Engineer: The target is bacterial holo-[acyl-carrier-protein] synthase, which attaches a phosphopantetheine arm to acyl carrier protein. Its sequence is MDIVDLAMFQEQLDDKASSFVEGTFTQREIATAKARSKTRQARFFAARFAAKEALIKAWSTALWGQPPVLSHVDMREIEVCMDDFGRPGLVFHGAVAQAIETLGSIVCHLSLTHDGGYAAAVVVLEVRNI

The starting design, a 77-residue minibinder, is MKTYEVVGAWKEGELYHVKLPDGSSIAIFRNDFDSKFDAALVDKNGEFVDELPAEDVEFEVDGKVLTVEEIVEYIRQ

Modelled complex:
Amino acid sequence: MDIVDLAMFQEQLDDKASSFVEGTFTQREIATAKARSKTRQARFFAARFAAKEALIKAWSTALWGQPPVLSHVDMREIEVCMDDFGRPGLVFHGAVAQAIETLGSIVCHLSLTHDGGYAAAVVVLEVRNI
Amino acid sequence: MKTYEVVGAWKEGELYHVKLPDGSSIAIFRNDFDSKFDAALVDKNGEFVDELPAEDVEFEVDGKVLTVEEIVEYIRQ
Repeated sequence: MDIVDLAMFQEQLDDKASSFVEGTFTQREIATAKARSKTRQARFFAARFAAKEALIKAWSTALWGQPPVLSHVDMREIEVCMDDFGRPGLVFHGAVAQAIETLGSIVCHLSLTHDGGYAAAVVVLEVRNI
Repeated sequence: MKTYEVVGAWKEGELYHVKLPDGSSIAIFRNDFDSKFDAALVDKNGEFVDELPAEDVEFEVDGKVLTVEEIVEYIRQ
């Protein structure tokens, strides 16, 4: 699970010297956000940032007692997508996709919410032996 | 309720686009939290203009009037 303070997250988005958005979100995520007002873009990005962090935490816990598989996780390789029925999910790319499959057969469940000044995500990572 | 004349419609990733005669467009997308459709007016430069309540928007295509759900289905075919 991860929780993001929207006011603090907005300060990160407003940092004009930063490449935070381009370094964290895919082109698809950025393009989808642009159809929203600035305030709703902040919630959009905050919820997806929380989802990527929640996945990294769940993955790390699945490796309990073992060394990390990757020295660096590119958050653009953890993409949040909506299906045609409006349900959120995770799509993995690149090095993350290759590394996370070494856990075995995985099923990933994602839920997003926001309330008041916070956005939150819950990731449940199921690992099944072959 | 406002009915918009449609001069083009397509899907791009998770967005459904409806082009209007003046070169602006309406973007249609799923809400992150309740799976209902939201809509937004986008200018001819691709910039967000305003939110549109999905229940207050209809589209005229070839003499037919379509709801947001109906034009999304039309685009997906």

Where does it sit?

Analyst: Across helices, strands and loops of the target. One side offers Thr32, Ala35 and the basic Arg36 and Arg40, while another runs from Cys81 to Gly86 and includes the acidic Asp84. The binder's Phe33 also rests against target residues Leu112 to His114. Every structure and binding effect we discuss is predicted by computation, not measured.

Engineer: Taking that design as the baseline, would changing the binder's Glu14 to Asp strengthen its grip?

Analyst: No, predicted binding stays roughly where it was. In its loop, Glu14 touches the target's Cys81 and Met82 and hydrogen-bonds to the Met82 backbone. The shorter Asp keeps both Met82 interactions, loses Cys81 and forms a salt bridge with target Arg28, apparently an even trade. Glu14 stays.

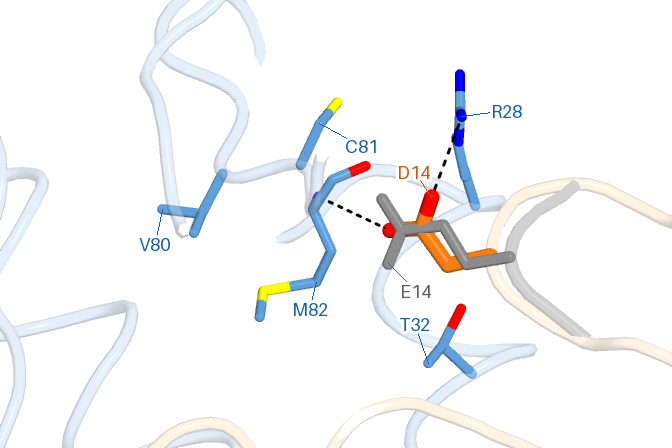
Glu14 to Asp, with the old side chain gray, the new one orange, and target residues including Arg28, Cys81 and Met82 blue. These views use one predicted model apiece and draw its polar contacts as dashes; a bond that most other predictions lack is treated as absent in the text.

Engineer: Does the mutant with Lys11 to Ala and Leu15 to Glu lose affinity?

Analyst: Yes, much of the predicted affinity is lost. On neighboring strands, Lys11 pairs with target Asp84 and Leu15 lies against target Thr32 and Ala35. The mutant cannot be placed reliably. Deleting a salt bridge or putting charge against a small, uncharged patch could each be responsible.

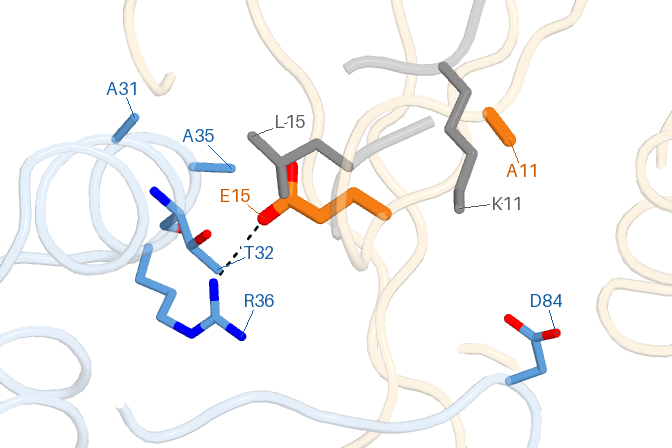
Lys11 to Ala and Leu15 to Glu, with target Thr32, Ala35 and Asp84.

Engineer: Gly13 to Asn: good idea or bad idea for binding?

Analyst: Good idea, predicted affinity rises. The loop glycine has no lasting contact, whereas Asn reaches the target's Arg28, probably adding useful contact area. Elsewhere, binder Phe33 picks up target Arg43 and binder Asp32 loses its salt bridge to target Arg36. Asn13 joins the baseline.

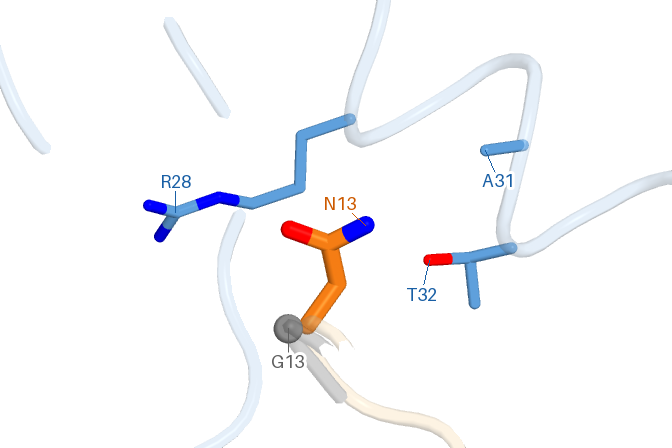
Gly13 to Asn, with target Arg28, Ala31 and Thr32.

Engineer: Is Glu14 to Leu with Arg76 to His an improvement over that baseline?

Analyst: No, it's predicted to be a large step backward, with no dependable binding arrangement. Leucine's side chain cannot hydrogen-bond to target Met82, and histidine is shorter than the helix residue Arg76, which touches target Asp84. Either change could matter.

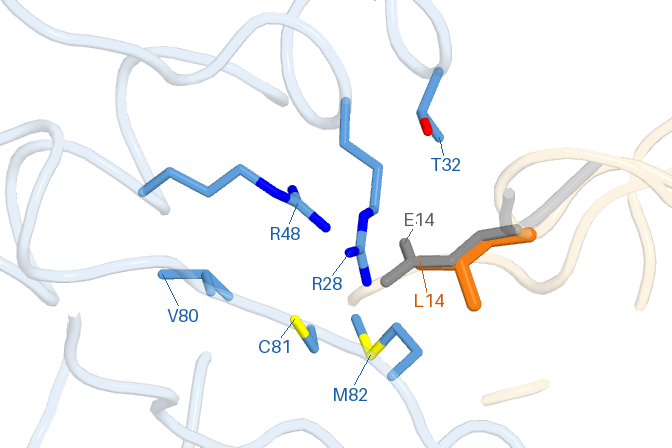
Glu14 to Leu, with target Arg28, Cys81 and Met82.

Engineer: Would swapping the baseline for the Asn13 to Lys mutant improve our hit?

Analyst: No, a predicted setback. Asn13 lies against target Arg28, but with lysine the binder's position becomes uncertain. Repulsion between two positive side chains is a reasonable guess. Asn13 stays.

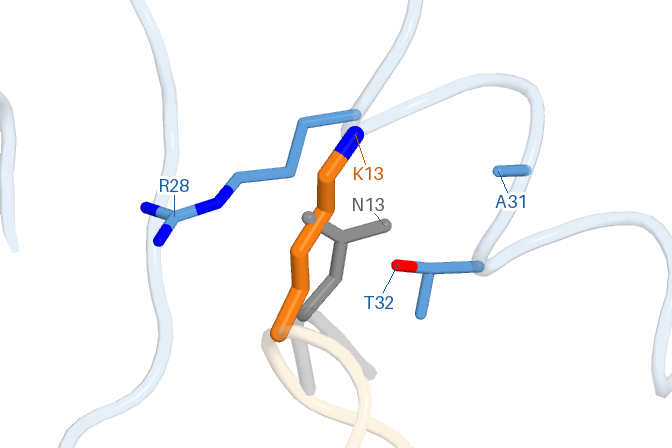
Asn13 to Lys, with target Arg28, Ala31 and Thr32.

Engineer: Should Glu14 to Asp with Leu15 to Phe bind worse than the baseline?

Analyst: Yes, far worse in the prediction, leaving no trustworthy contacts to read. Asp14 alone is tolerated in the starting design, so I suspect the bulky ring fits poorly where Leu15 meets target Thr32 and Ala35. Phe15 is not isolated here, though.

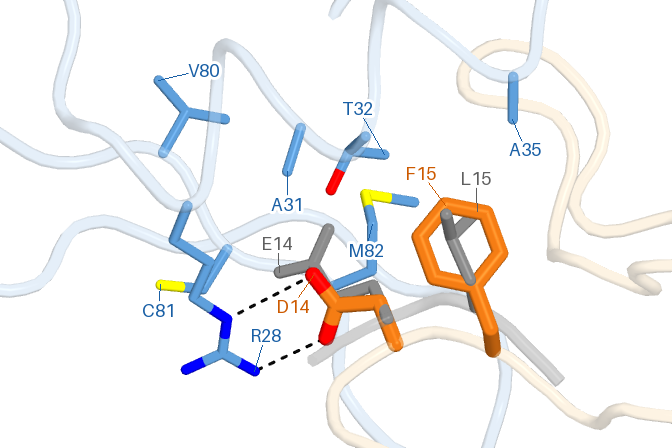
Glu14 to Asp and Leu15 to Phe, with target Thr32, Ala35 and Met82.

Engineer: Would Arg30 to Trp with Glu51 to Asp strengthen the grip?

Analyst: No, the modelled grip weakens. Both are strand positions. Arg30 hydrogen-bonds to the target's Asp84 backbone and touches Phe85 and Gly86, while Trp keeps only Gly86. Asp51 retains the salt bridge to target Arg40 but no longer lies along it. Binder Asp32 also loses its bridge to target Arg48, and the blame cannot be divided.

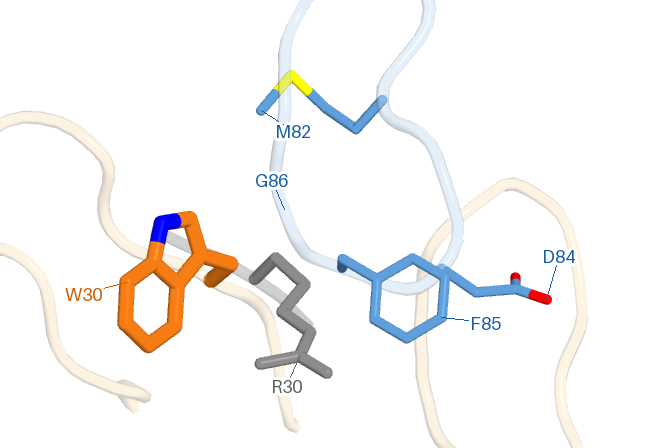
Arg30 to Trp, with target Asp84, Phe85 and Gly86.

Engineer: Does the mutant with Phe29 to Val and Ser35 to Asp lose affinity?

Analyst: Yes, computed affinity is lost. On the binder's strands, Phe29 covers target Ala35 and Arg36, and Ser35 hydrogen-bonds to the backbone of target Gly86. The smaller Val reaches only Arg36, and Asp merely grazes target Phe85. Reduced coverage, the new charge or both may be the cost.

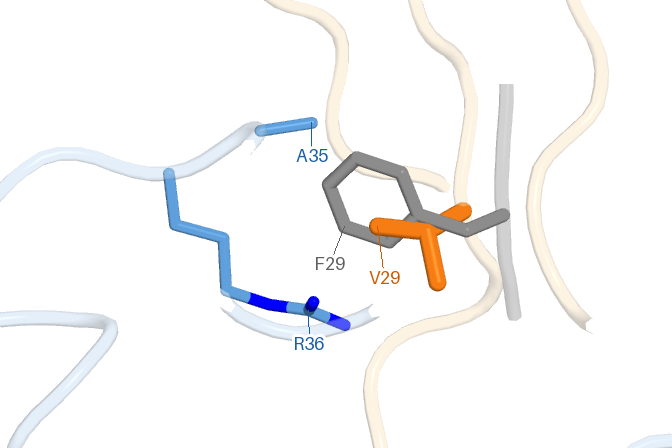
Phe29 to Val, with target Ala35 and Arg36.

Engineer: Glu14 to Tyr: good idea or bad idea?

Analyst: Neither, really. Predicted binding holds steady. Tyrosine still touches target Cys81 and Met82, and exchanges the Met82 backbone hydrogen bond for bonds to target Arg28 and Glu79. A negative charge therefore seems optional here. The baseline keeps Glu14.

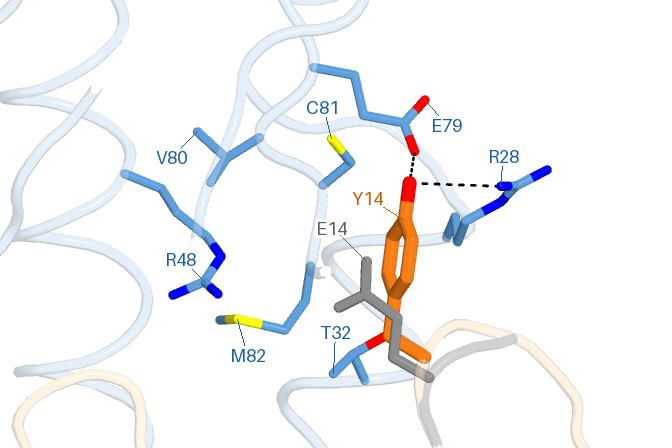
Glu14 to Tyr, with target Arg28, Glu79, Cys81 and Met82.

Engineer: Is Glu51 to Trp with Arg76 to His an improvement?

Analyst: No, it's a big step backward in predicted binding, and the binder has no reliable placement. Tryptophan cannot replace Glu51's salt bridge to target Arg40. However, His76 may disturb the contact with target Asp84, and it also appears in the Leu14 mutant, so both changes remain suspects.

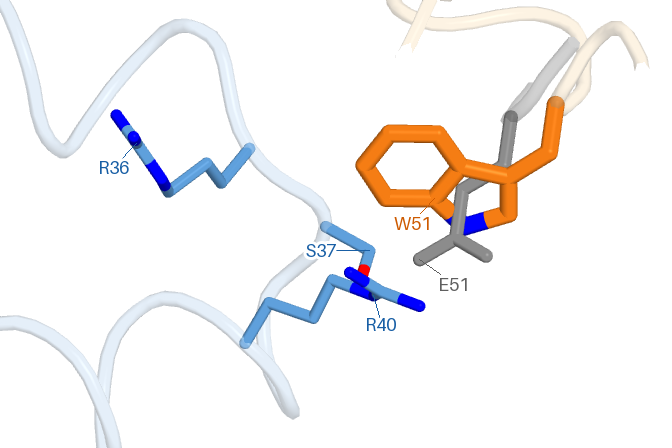
Glu51 to Trp, with target Arg36, Ser37 and Arg40.

Engineer: Would swapping the baseline for the Val42 to Met mutant improve our hit?

Analyst: Yes, a predicted improvement. Valine on this strand makes no consistent contact, while the longer, flexible methionine reaches target Ala35. Binder Phe48 gains contact with that alanine too, suggesting a snugger nonpolar cover over the target helix. Met42 is carried forward.

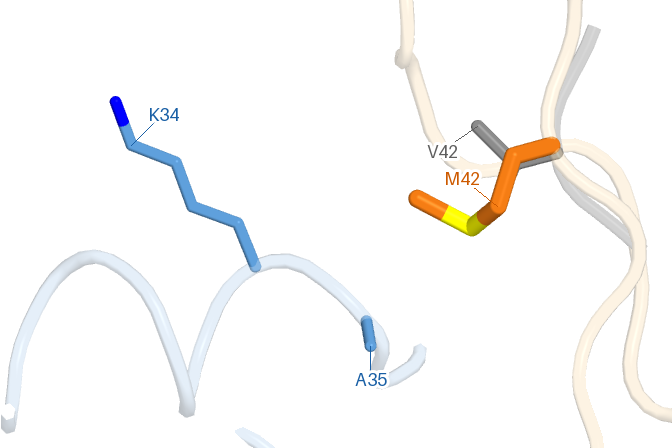
Val42 to Met, with target Lys34 and Ala35.

Engineer: Should Phe48 to Tyr bind worse than the baseline?

Analyst: No, it's expected to bind about the same. From this loop, either ring rests on target Ala35, Arg36 and Ser37, and the hydroxyl finds no evident partner. Phe48 stays.

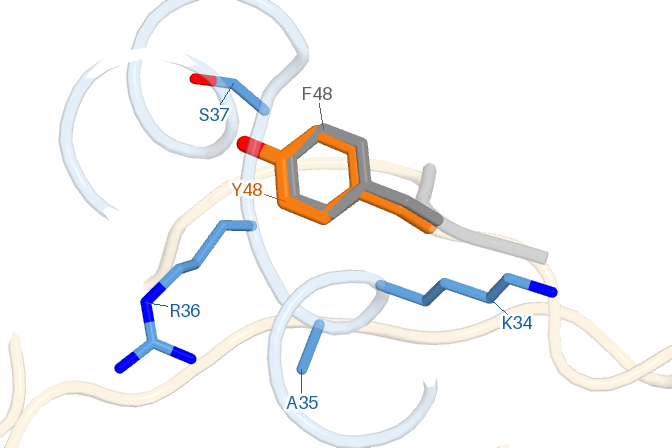
Phe48 to Tyr, with target Ala35, Arg36 and Ser37.

Engineer: Would Glu51 to Ala strengthen the grip?

Analyst: No, it weakens the predicted grip. Glu51 lies along target Arg40 and pairs with its charge, and alanine does neither. Since this change comes alone, it is the clearest sign that the Arg40 interaction contributes.

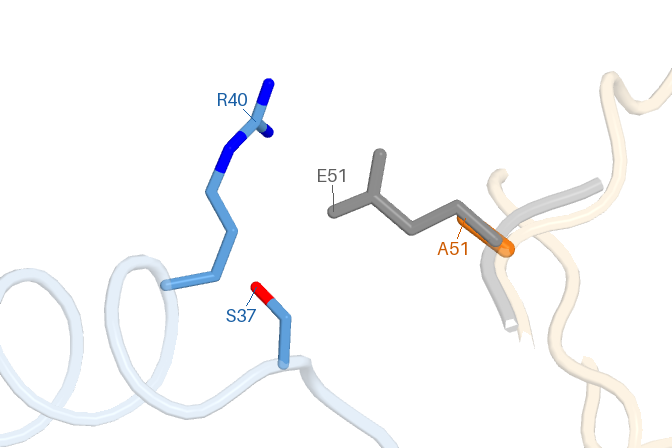
Glu51 to Ala, with target Ser37 and Arg40.

Engineer: Does the mutant with Phe29 to Tyr and Asp38 to Glu lose affinity?

Analyst: No, it gains predicted affinity. Tyr29 covers target Ala35 and Arg36 as Phe does, and on the next strand Glu38 bridges to target Arg40 as Asp does. These contacts don't explain the gain or show which change supplies it. Both enter the baseline.

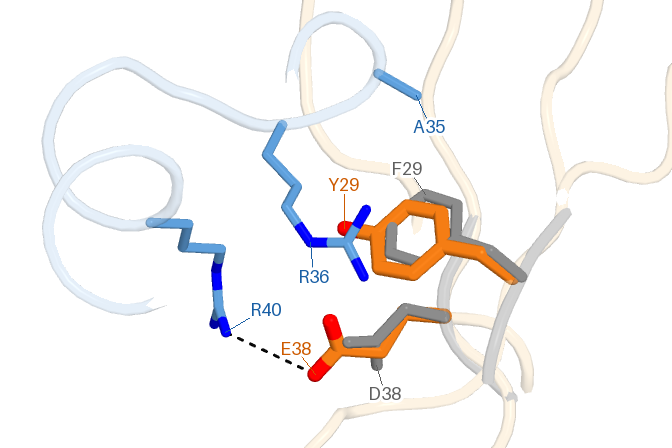
Phe29 to Tyr and Asp38 to Glu, with target Ala35, Arg36 and Arg40.

Engineer: Arg30 to Met: good idea or bad idea?

Analyst: Neither, as computed binding holds steady. Methionine gives up target Asp84, including the backbone hydrogen bond, but stays against Phe85 and Gly86. Packing by a long, flexible side chain may be enough here. Arg30 stays.

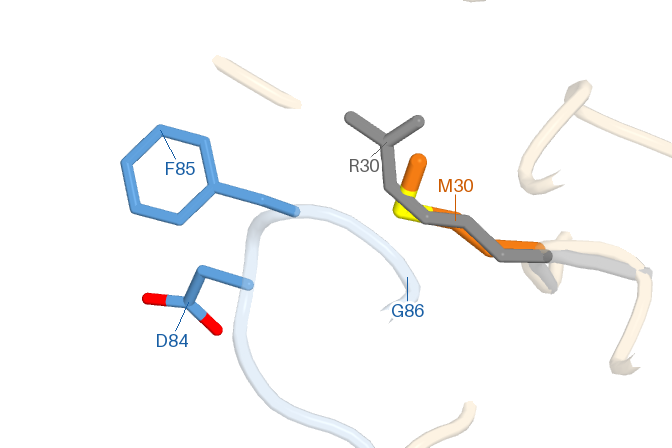
Arg30 to Met, with target Asp84, Phe85 and Gly86.

Engineer: Is Arg76 to Gln an improvement over the baseline?

Analyst: No, it's predicted to be on par. Both side chains touch target Asp84, so the positive charge looks dispensable, although that doesn't establish that histidine is harmless. Arg76 stays.

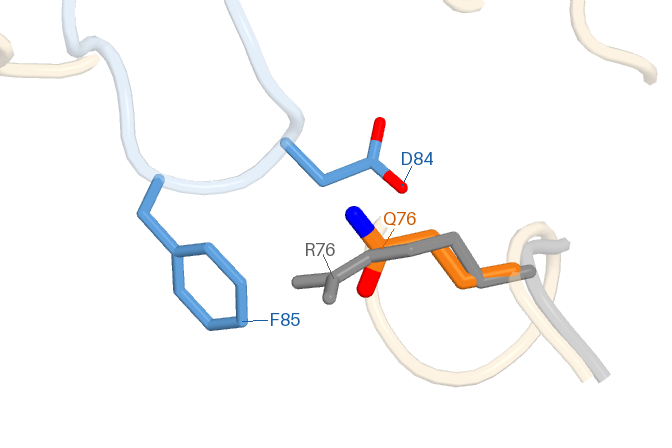
Arg76 to Gln, with target Asp84 and Phe85.

Engineer: Would swapping the baseline for the Ser35 to Gly mutant improve our hit?

Analyst: Yes, the prediction is an improvement. Glycine loses serine's hydrogen bond to target Gly86 and only brushes that residue. Meanwhile, binder Arg30 gains a backbone hydrogen bond to target Arg36, and binder Asp32 trades its Arg36 salt bridge for contact with target Phe44 and Leu112. Removing the side chain may let the neighboring loop settle differently. Gly35 is kept.

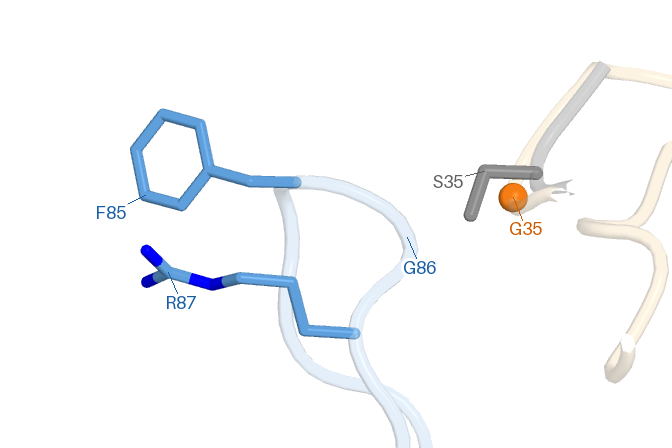
Ser35 to Gly, with target Phe85, Gly86 and Arg87.

Engineer: Which design ranks best overall?

Analyst: The one combining Gly13 to Asn, Phe29 to Tyr, Ser35 to Gly, Asp38 to Glu and Val42 to Met. It is predicted to bind far better than the start, with a confidently modelled interface. Its sequence is MKTYEVVGAWKENELYHVKLPDGSSIAIYRNDFDGKFEAALMDKNGEFVDELPAEDVEFEVDGKVLTVEEIVEYIRQ

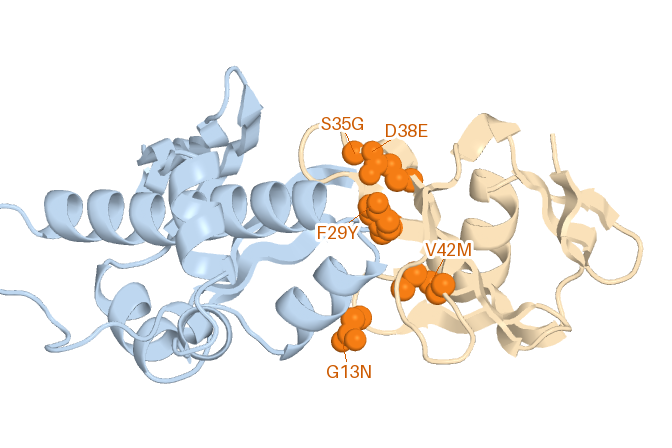
The final complex, with the target pale blue, the binder pale orange and side chains that differ from the start as orange spheres.

Engineer: What does this target want from a binder?

Analyst: The predictions favor nonpolar cover around the target's Ala35, supplied by binder Leu15, Met42 and aromatic rings at 29 and 48. They also favor acids facing its arginines: binder Glu38 and Glu51 at Arg40, and Asp32 at Arg48. Tyr29 and Glu38 are supported only as a pair. Asp32 and Phe33, whose ring lies on target Leu112 to His114, are never varied, so their value is inferred from contacts alone.

Near target Arg28 and Met82, the binder does well with Asn13 and a hydrogen-bonding side chain at 14, whether Glu, Asp or Tyr. Along target Asp84 to Gly86, the favored designs have Lys11, a long, flexible Arg or Met at 30, Arg or Gln at 76, and glycine at 35.

The predictions argue directly against lysine at 13 and alanine at 51. Less certainly, because these changes come in pairs, they discourage charge or extra bulk at 15, trimming 11 or 29, leucine at 14, tryptophan at 30 or 51, aspartate at 35 or 51, and histidine at 76.